# Substitutions in a nanobody against a Daphnia DDE Tnp4 domain-containing protein

The surface covered by this nanobody centered on a short helix of the target, the strand after it and the adjoining loops. It offered acidic side chains, hydrophobic patches and exposed backbone. The target was a DDE Tnp4 domain-containing protein from Daphnia, possibly just one domain of it, and the binder was a 126-residue VHH.

Target sequence: MPMCFRRHYQNTVSIMDCFETQIQIPHDRNDQAATYSTYKSRNTVKYLISATPNGTINFISKGYAGRKSDQFIVRHSGYIENLKPGDEVLADKGFEVAEEIGLRGAKLTTPAFKRAAQLTQLETEISRQVSNVRIHIEREIGCMRMKFDIMRGPVIMSNLNTFQDNVCFYDKIVAVCCILSNLNPSIIPFE

Starting nanobody: QVQLQESGGGLVQAGGSLRLSCAASGNNFSNYLMGWYRQAPGKERELVASIASSGRTYYADSVKGRFTISRDNAKNTVYLQMNSLKPEDTAVYYCAANLVIRSRSGSYIIDGNRYWGQGTQVTVSS

Co-folded model of the target and the binder:
């Protein structure tokens, strides 16, 4: 019987991921190029989000143009600056920010680390548990989109204008949707 | 996997300087993210400075501009140069290391096991 590790849902684990919302195509050609996401094949605004294993959203960035890489957003959004020594970050294998996270004394784990030739059965089981926890952030984003039509887009250009604090109106909508999602924890699937 | 030994601590007057060294034994030093932490009596251990294998660094606000972290991969050693020392810098200073593993597919881990040295006392008198 394999040794099963209990999930450490009381740890300072932060599951981070990016999501994109389609926007109206900007009239300005530079803005069209900057917001075009080759991954989504459309113009988007992009957000960095993180949540705890129990589904509590604990970070949401401002919007970034869809061409910005996930790495850029992690580096510039303030996410790393909020990390404390001992924090654990779980991320998709596409994130290349291990050094920046580690410099803050935090740990970074991706699901593909089992390809390191030295993994034990214990380390393999930890990798499986990490992958299971990551599914929850994707479900959280999906649930927000089901509940809040405005999270699905397309976002109209008037909602993307910047105010005096460089936060656009859509950024405030996204933040409110995250807060409302936290007030309804029953959207998190039972494990 | 790695053993760490700090040296260079001692008693110094305010405004003075000290250089801490941390010698690492074991393979793959260049793949370790190295850091200096400190713990004053009655306080929690805090991160002071860190340095990645790439040479990127981080400094806590309380020491920025006064402390410099560096590494010498040929000597398996990380250093903390501490200038303009203040009495509030008095603490036990610990060297720490985390292995950074990078796969061919671009996946990577900072290994959850942080390795610690024994600590070296730094006392700054007024």
């Amino acid at each position: 019987m394999p040794m099963c590790f209990r999930r450490h849902y009381q740890n300072t684990v932060s599951i981070m991921d990016c999501f994109e919302t389609q926007i109206q195509i900007p009239h300005d050609r530079n803005d069209q190029a900057a917001t075009y996401s080759t991954y989504k094949s459309r113009n988007t605004v992009k957000y960095l989000i993180s949540a705890t294993p129990n589904g509590t959203i604990n970070f949401i960035s401002k919007g970034y143009a869809g061409r910005k890489s996930d790495q850029f957003i992690v580096r510039h959004s303030g996410y790393i600056e909020n990390l404390k020594p001992g924090d654990e970050v779980l991320a998709d294998k596409g994130f290349e920010v291990a050094e920046e996270i580690g410099l803050r004394g935090a740990k970074l784990t991706t699901p593909a680390f089992k390809r390191a030739a030295q993994l034990t059965q214990l380390e393999t089981e930890i990798s499986r548990q990490v992958s299971n926890v990551r599914i929850h952030i994707e479900r959280e984003i999906g649930c927000m989109r089901m509940k809040f039509d405005i999270m699905r887009g397309p976002v109209i250009m008037s909602n993307l204008n910047t105010f005096q604090d460089n936060v656009c109106f859509y950024d405030k909508i996204v933040a409110v949707c995250c807060i409302l999602s936290n007030l309804n924890p029953s959207i998190i699937p039972f494990e | 996997q790695v053993q760490l030994q700090e040296s260079g601590g001692g008693l110094v007057q305010a405004g003075g300087s000290l250089r801490l060294s941390c010698a690492a034994s074991g393979n793959n030093f260049s793949n370790y993210l190295m850091g200096w932490y400190r713990q004053a009596p009655g306080k929690e251990r805090e991160l002071v400075a860190s340095i990645a294998s790439s040479g990127r660094t981080y400094y806590a606000d309380s020491v920025k501009g006064r402390f410099t972290i560096s590494r010498d991969n040929a000597k398996n050693t990380v250093y903390l140069q501490m200038n303009s020392l203040k009495p509030e810098d008095t603490a036990v200073y610990y060297c720490a290391a985390n292995l950074v593993i990078r796969s061919r597919s671009g996946s990577y881990i900072i290994d959850g096991n942080r390795y610690w040295g024994q600590g070296t006392q730094v006392t700054v008198s007024s």

All structures and effects on binding here were computed, not measured in experiments. Numbering runs sequentially along each chain, without an antibody scheme. Every substitution was made in the binder, and each trial was built on and compared with the working design, the best one up to that point.

## Trial 1: Thr57Gly and Ile110Leu

The predicted effect of Thr57Gly with Ile110Leu on affinity was detrimental. In CDR3, Ile110 had formed a backbone-to-backbone hydrogen bond with the target strand at Leu108, whereas leucine only grazed that area. In CDR2, glycine gave up a faint contact with target Leu103. The pose shifted, and target Glu99 lost its bonds to binder Ser54 and Arg56 while gaining other contacts. Either substitution could have been responsible, and neither was kept.

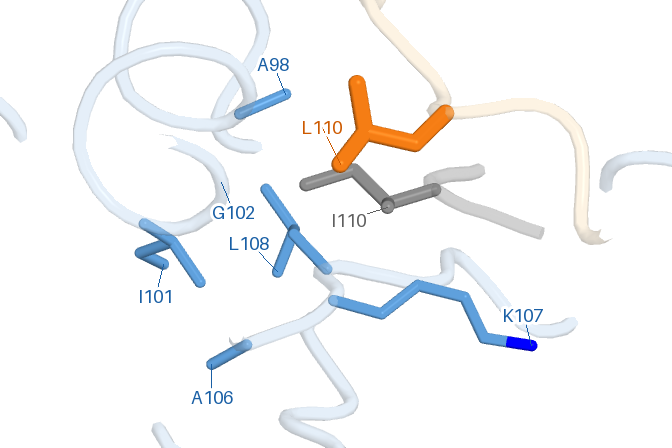
Ile110Leu near target Ala98, Gly102 and Leu108, with the old side chain gray, the new one orange and target residues blue. Here and below, any dashes link polar atoms that lie close in one sampled model; the text follows the consensus of the predictions, so the two can differ.

## Trial 2: Ser50Phe and Arg114Trp

Under Ser50Phe and Arg114Trp, predicted binding was severely impaired, and no reliable pose emerged. Ser50 in CDR2 had hydrogen-bonded to the backbone of target Leu103, and Arg114 in CDR3 to that of target Gly105. Phenylalanine has no hydroxyl and needs far more room than serine, so crowding was one possible cause. Both were discarded.

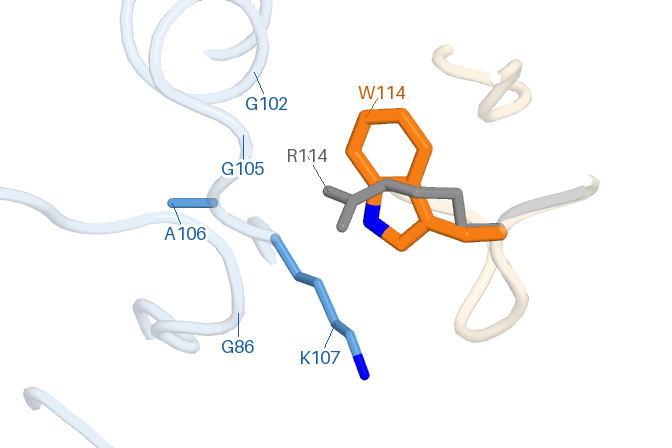
Arg114Trp near target Gly105 and Lys107, with the variant laid onto the earlier pose.

## Trial 3: Leu33Asp and Arg56Phe

The predicted outcome for Leu33Asp with Arg56Phe was a large loss, with no trustworthy complex. Leu33 in CDR1 had rested on target Gly102 and Leu103, where a carboxylate would probably be costly to bury. Phenylalanine also could not reproduce the salt bridges from Arg56 to target Glu99 and Glu100. The two effects were not separable, and the pair was dropped.

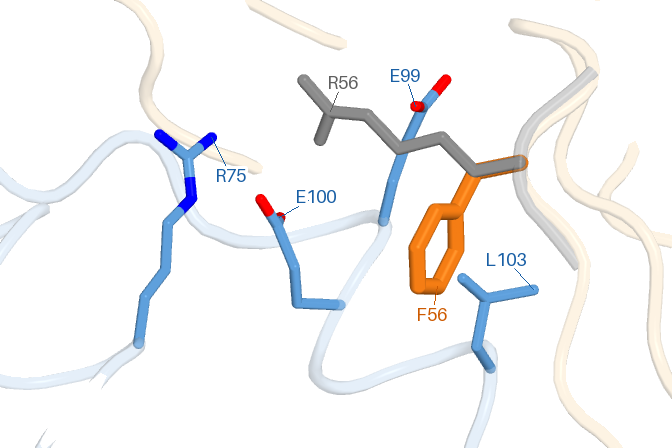
Arg56Phe near target Arg75, Glu99 and Glu100, with the variant laid onto the earlier pose.

## Trial 4: Ser50Phe and Tyr108Trp

Ser50Phe with Tyr108Trp gave a much looser predicted binder, again without a dependable pose. Tyr108 in CDR3 had lain against target Ala98 and bonded through its backbone to target Thr110, and tryptophan may have been too large there. A second collapse with Ser50Phe cast suspicion on that substitution, though it was never tested alone. The starting sequence remained the working design.

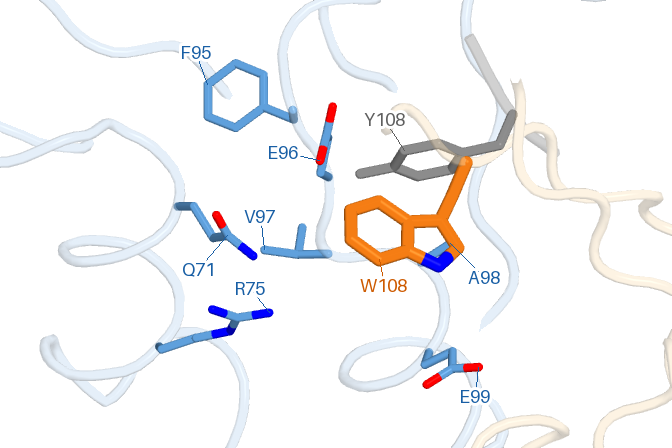
Tyr108Trp near target Phe95 and Ala98, with the variant laid onto the earlier pose.

## Trial 5: Ile109Phe and Arg114Tyr

Ile109Phe with Arg114Tyr was modelled as affinity-neutral. Binder Ile109 had only brushed target Leu108, while the longer phenylalanine reached target Ile126. Tyr114 preserved the hydrogen bond to the backbone of target Gly105 and packed against it too, suggesting that arginine's charge was dispensable. The added packing brought no net benefit, so neither was adopted.

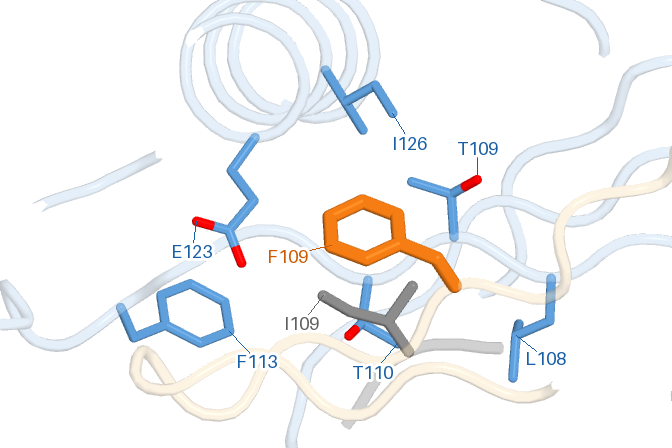
Ile109Phe beside target Leu108, Thr109 and Ile126.

## Trial 6: Tyr58Phe and Gly106Ser

Tyr58Phe and Gly106Ser left the predicted stability of the complex about unchanged. In CDR2, Phe58 lay on target Leu103 and Arg104 as tyrosine had, so the hydroxyl seemed unnecessary. In CDR3, Ser106 added packing on target Ala112 and Phe113, but the pose moved and binder residues 108 and 110 lost their backbone hydrogen bonds. Gains and losses may have cancelled, and the pair was not kept.

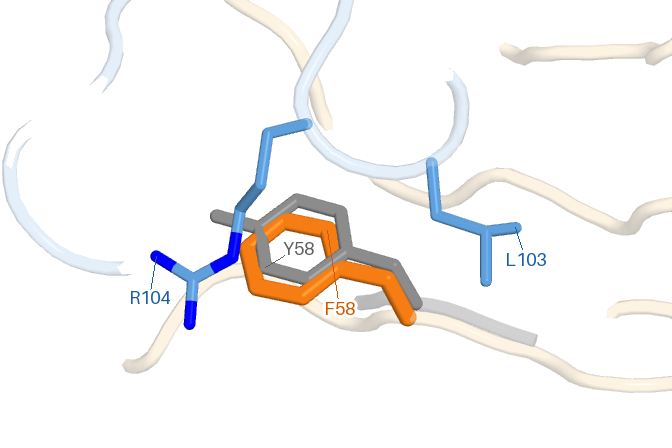
Tyr58Phe beside target Leu103 and Arg104.

## Trial 7: Ser105Gly and Tyr108Ile

The computed effect of Ser105Gly with Tyr108Ile on affinity was beneficial. Binder Ser105 had made no stable contact, but glycine bonded through its backbone to target Glu123 and the backbone of target Phe113. Ile108 kept tyrosine's contacts, reached target Phe95 and added a backbone-to-backbone bond with target Thr110, whose backbone also gained a bond to binder Ser107.

Glycine's flexibility and isoleucine's preference for extended backbone plausibly helped CDR3 lie along the target. Both entered the working design, their separate contributions unknown.

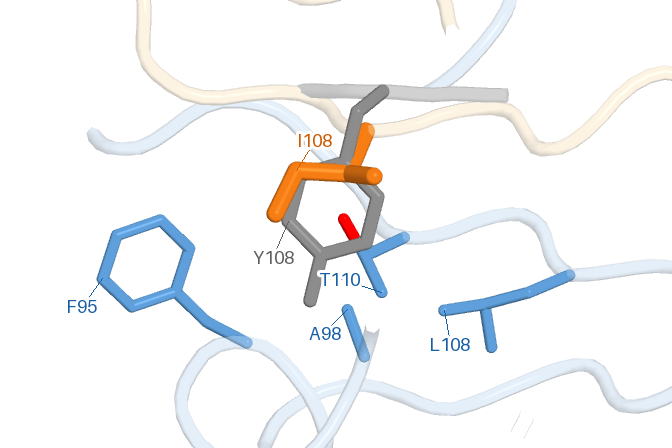
Tyr108Ile near target Phe95, Ala98 and Thr110, with the old binder laid onto the new pose.

## Trial 8: Asn28Thr and Asp111Glu

Predicted binding improved under Asn28Thr and Asp111Glu. Position 28 in CDR1 had no lasting target contact with either residue, and Glu111 in CDR3 merely skimmed target Lys107, as aspartate had. Elsewhere, binder Asn98 gained a bond to the backbone of target Ala106, and Ile110 settled on target Ala98. Binder Ile108 lost its packing on target Phe95, and Arg114 its hydrogen bond. The contacts did not clearly explain the gain, but both substitutions were carried forward.

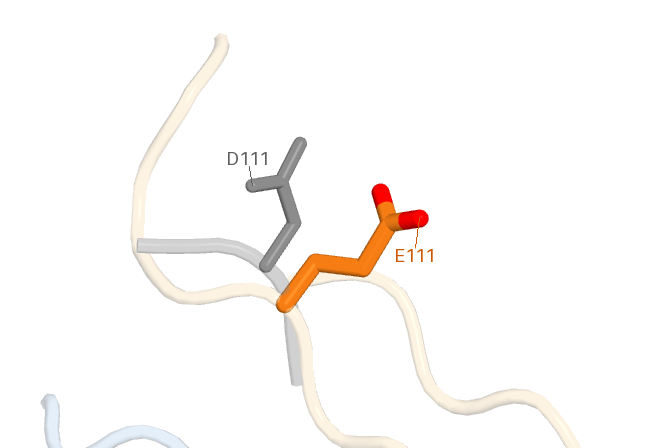
Asp111Glu, with no target residue close enough to be drawn.

## Trial 9: Ser50Asn and Tyr58Lys

Against the working design, Ser50Asn with Tyr58Lys was a heavy predicted loss, and no credible pose was found. Asparagine is polar but bulkier than serine and may not have fitted against target Leu103. Lysine replaced a ring lying on target Arg104 with a like charge, which could have repelled it. Both were set aside.

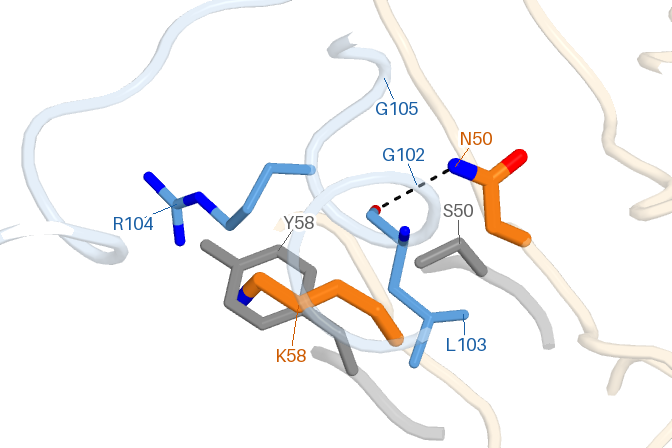
Ser50Asn and Tyr58Lys near target Leu103 and Arg104.

## Trial 10: Ser54Lys and Ser107Met

Ser54Lys with Ser107Met produced a tighter predicted binder. In CDR3, Ser107 had touched target Ala112 and bonded to the backbone of target Thr110. Methionine gave up that bond but spread across target Pro111, Ala112, Glu123 and Ile126. In CDR2, Lys54 lost serine's bond to target Glu99 and found no steady partner, while binder Gly105 lost a backbone bond with target Lys114.

Burial of the long, flexible methionine was the most visible explanation, although lysine might have contributed a longer-range attraction to the acidic helix. Both joined the working design.

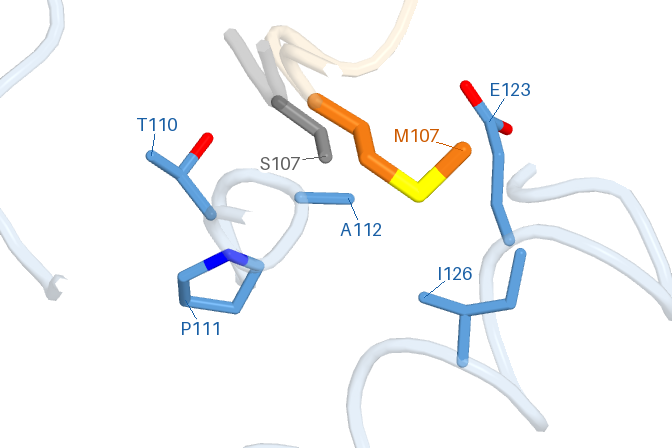
Ser107Met among target Pro111, Ala112, Glu123 and Ile126.

## Trial 11: Ile109Thr and Ile110Val

Ile109Thr with Ile110Val was predicted to reduce affinity. Val110 kept the backbone bond to target Leu108 but traded packing on target Gly102 for Lys107. Thr109 lost light contacts with target Thr109 and Ile126, and binder Ile108 came off target Ala98. Binder Gly105 regained its bond with target Lys114, yet the smaller side chains probably covered the surface less well. Both isoleucines stayed.

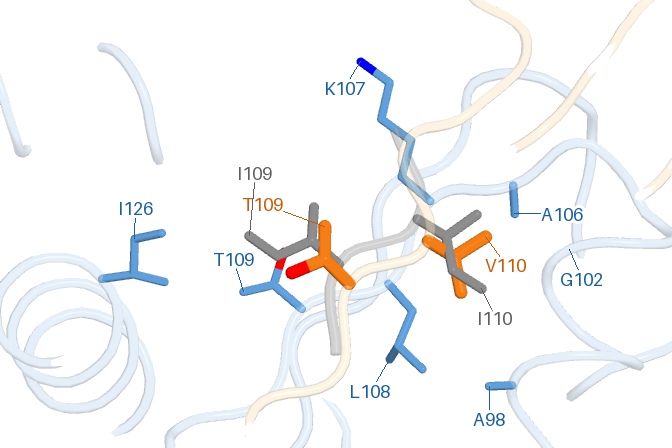
Ile109Thr and Ile110Val near target Ala98, Leu108 and Thr109.

## Trial 12: Gly106Gln and Ile108Val

Gly106Gln and Ile108Val destabilized the modelled complex. Val108 retained the backbone bonds to target Thr110 but lacked the packing on target Phe95 and Ala98 that isoleucine made in the working design. Gln106 leaned on target Phe113, which glycine had only brushed. Valine may simply have been a carbon too short, though glutamine could have shared the blame. Neither was retained.

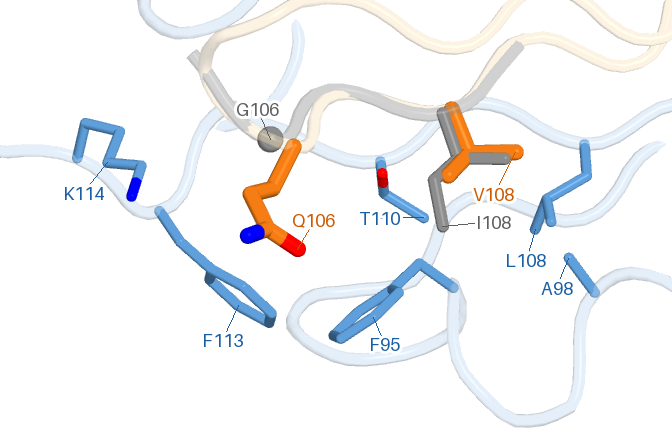
Gly106Gln and Ile108Val near target Phe95, Ala98 and Phe113.

## Trial 13: Ala52Asn and Gly105Leu

The expected effect of Ala52Asn with Gly105Leu on affinity was strongly detrimental. In CDR2, Asn52 replaced alanine's packing on target Glu99 with a hydrogen bond and touched target Leu103, but binder Arg56 lost its contacts with both. Leu105 kept the backbone bond to target Phe113 and reached target Ala116 and Leu119, while losing the bond to target Glu123. Binder Asn98 also let go of target Gly102. The larger side chains apparently disturbed more than they added, and both were dropped.

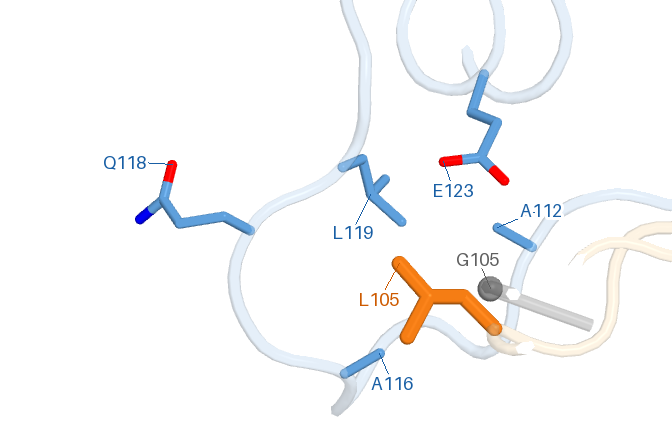
Gly105Leu near target Ala116, Leu119 and Glu123.

## Trial 14: Arg56Leu and Thr57Tyr

Predicted binding was preserved under Arg56Leu and Thr57Tyr. Leu56 gave up the salt bridge to target Glu99 but also removed a positive charge near target Arg75. Tyr57, like threonine, hardly met target Leu103. Binder Ala52 came off Glu99, while Leu33 packed more broadly and Arg102 in CDR3 took over the salt bridge, which may have compensated. The working design stayed as it was.

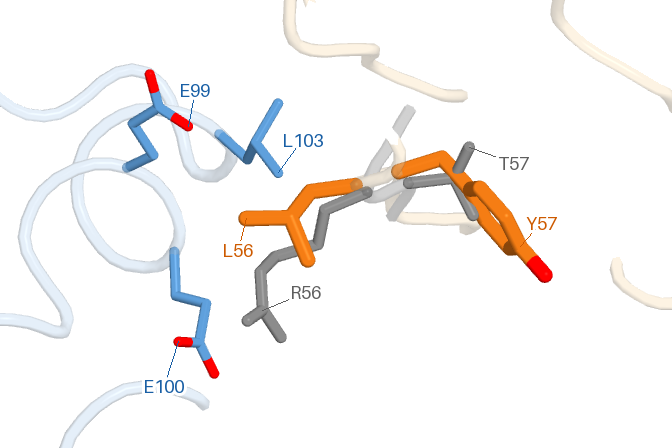
Arg56Leu and Thr57Tyr near target Glu99, Glu100 and Leu103.

## Trial 15: Leu33Asn and Gly106Leu

The computed outcome for Leu33Asn with Gly106Leu was a large loss. Asn33 only grazed target Gly102, where leucine had packed, and Leu106 skimmed the loop around target Phe113 without settling. Despite some new contacts elsewhere, binder Gly105 lost its bonds to target Phe113 and Glu123, and Asn98 its bond to target Ala106. Polarity at 33, bulk at 106 or both may have caused this, and neither was kept.

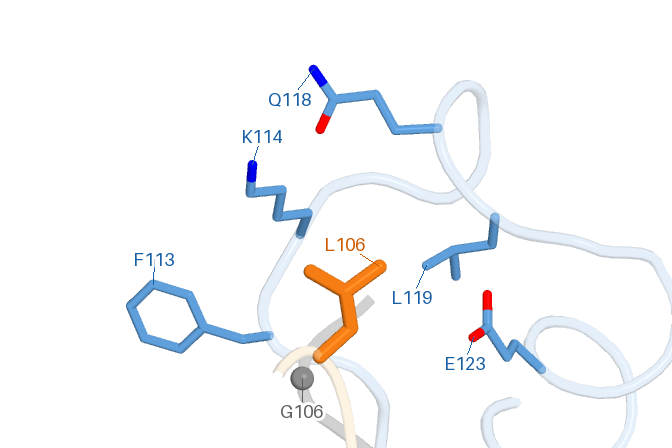
Gly106Leu near target Phe113, Gln118 and Leu119.

## The final design and what this target wants

The best design came from trial 10 and carried Asn28Thr, Ser54Lys, Ser105Gly, Ser107Met, Tyr108Ile and Asp111Glu. It was predicted to bind far better than the start, with a confidently modelled interface.

Final nanobody: QVQLQESGGGLVQAGGSLRLSCAASGNTFSNYLMGWYRQAPGKERELVASIASKGRTYYADSVKGRFTISRDNAKNTVYLQMNSLKPEDTAVYYCAANLVIRSRGGMIIIEGNRYWGQGTQVTVSS

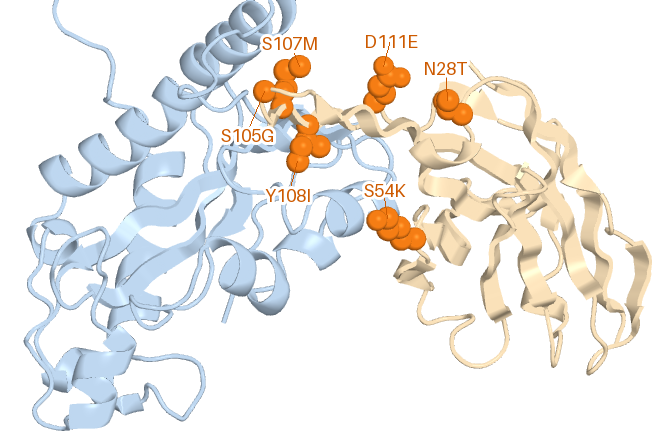
The final complex, with the target pale blue, the binder pale orange and side chains that differ from the start as orange spheres.

The predictions favored a CDR3 that hydrogen-bonded to the target backbone at Leu108, Thr110 and Phe113, with well-fitted hydrophobic side chains alongside. That meant glycine at binder 105, methionine at 107 reaching target Pro111 and Ile126, and isoleucines at 108 and 110 covering target Phe95, Ala98 and Leu108.

Against the helix, they favored hydrophobic Leu33, small Ser50 and Ala52, an aromatic ring at 58 over target Arg104, and an arginine within reach of target Glu99. Framework Tyr37 and Leu47 completed the interface on target Pro85 and Arg104.

Because substitutions came in pairs, the warnings remain inferences. The predictions argued against polar residues at binder 33, anything larger at 50, lysine at 58, bulk at 52, 105 or 106, and trimming the isoleucines at 108 to 110.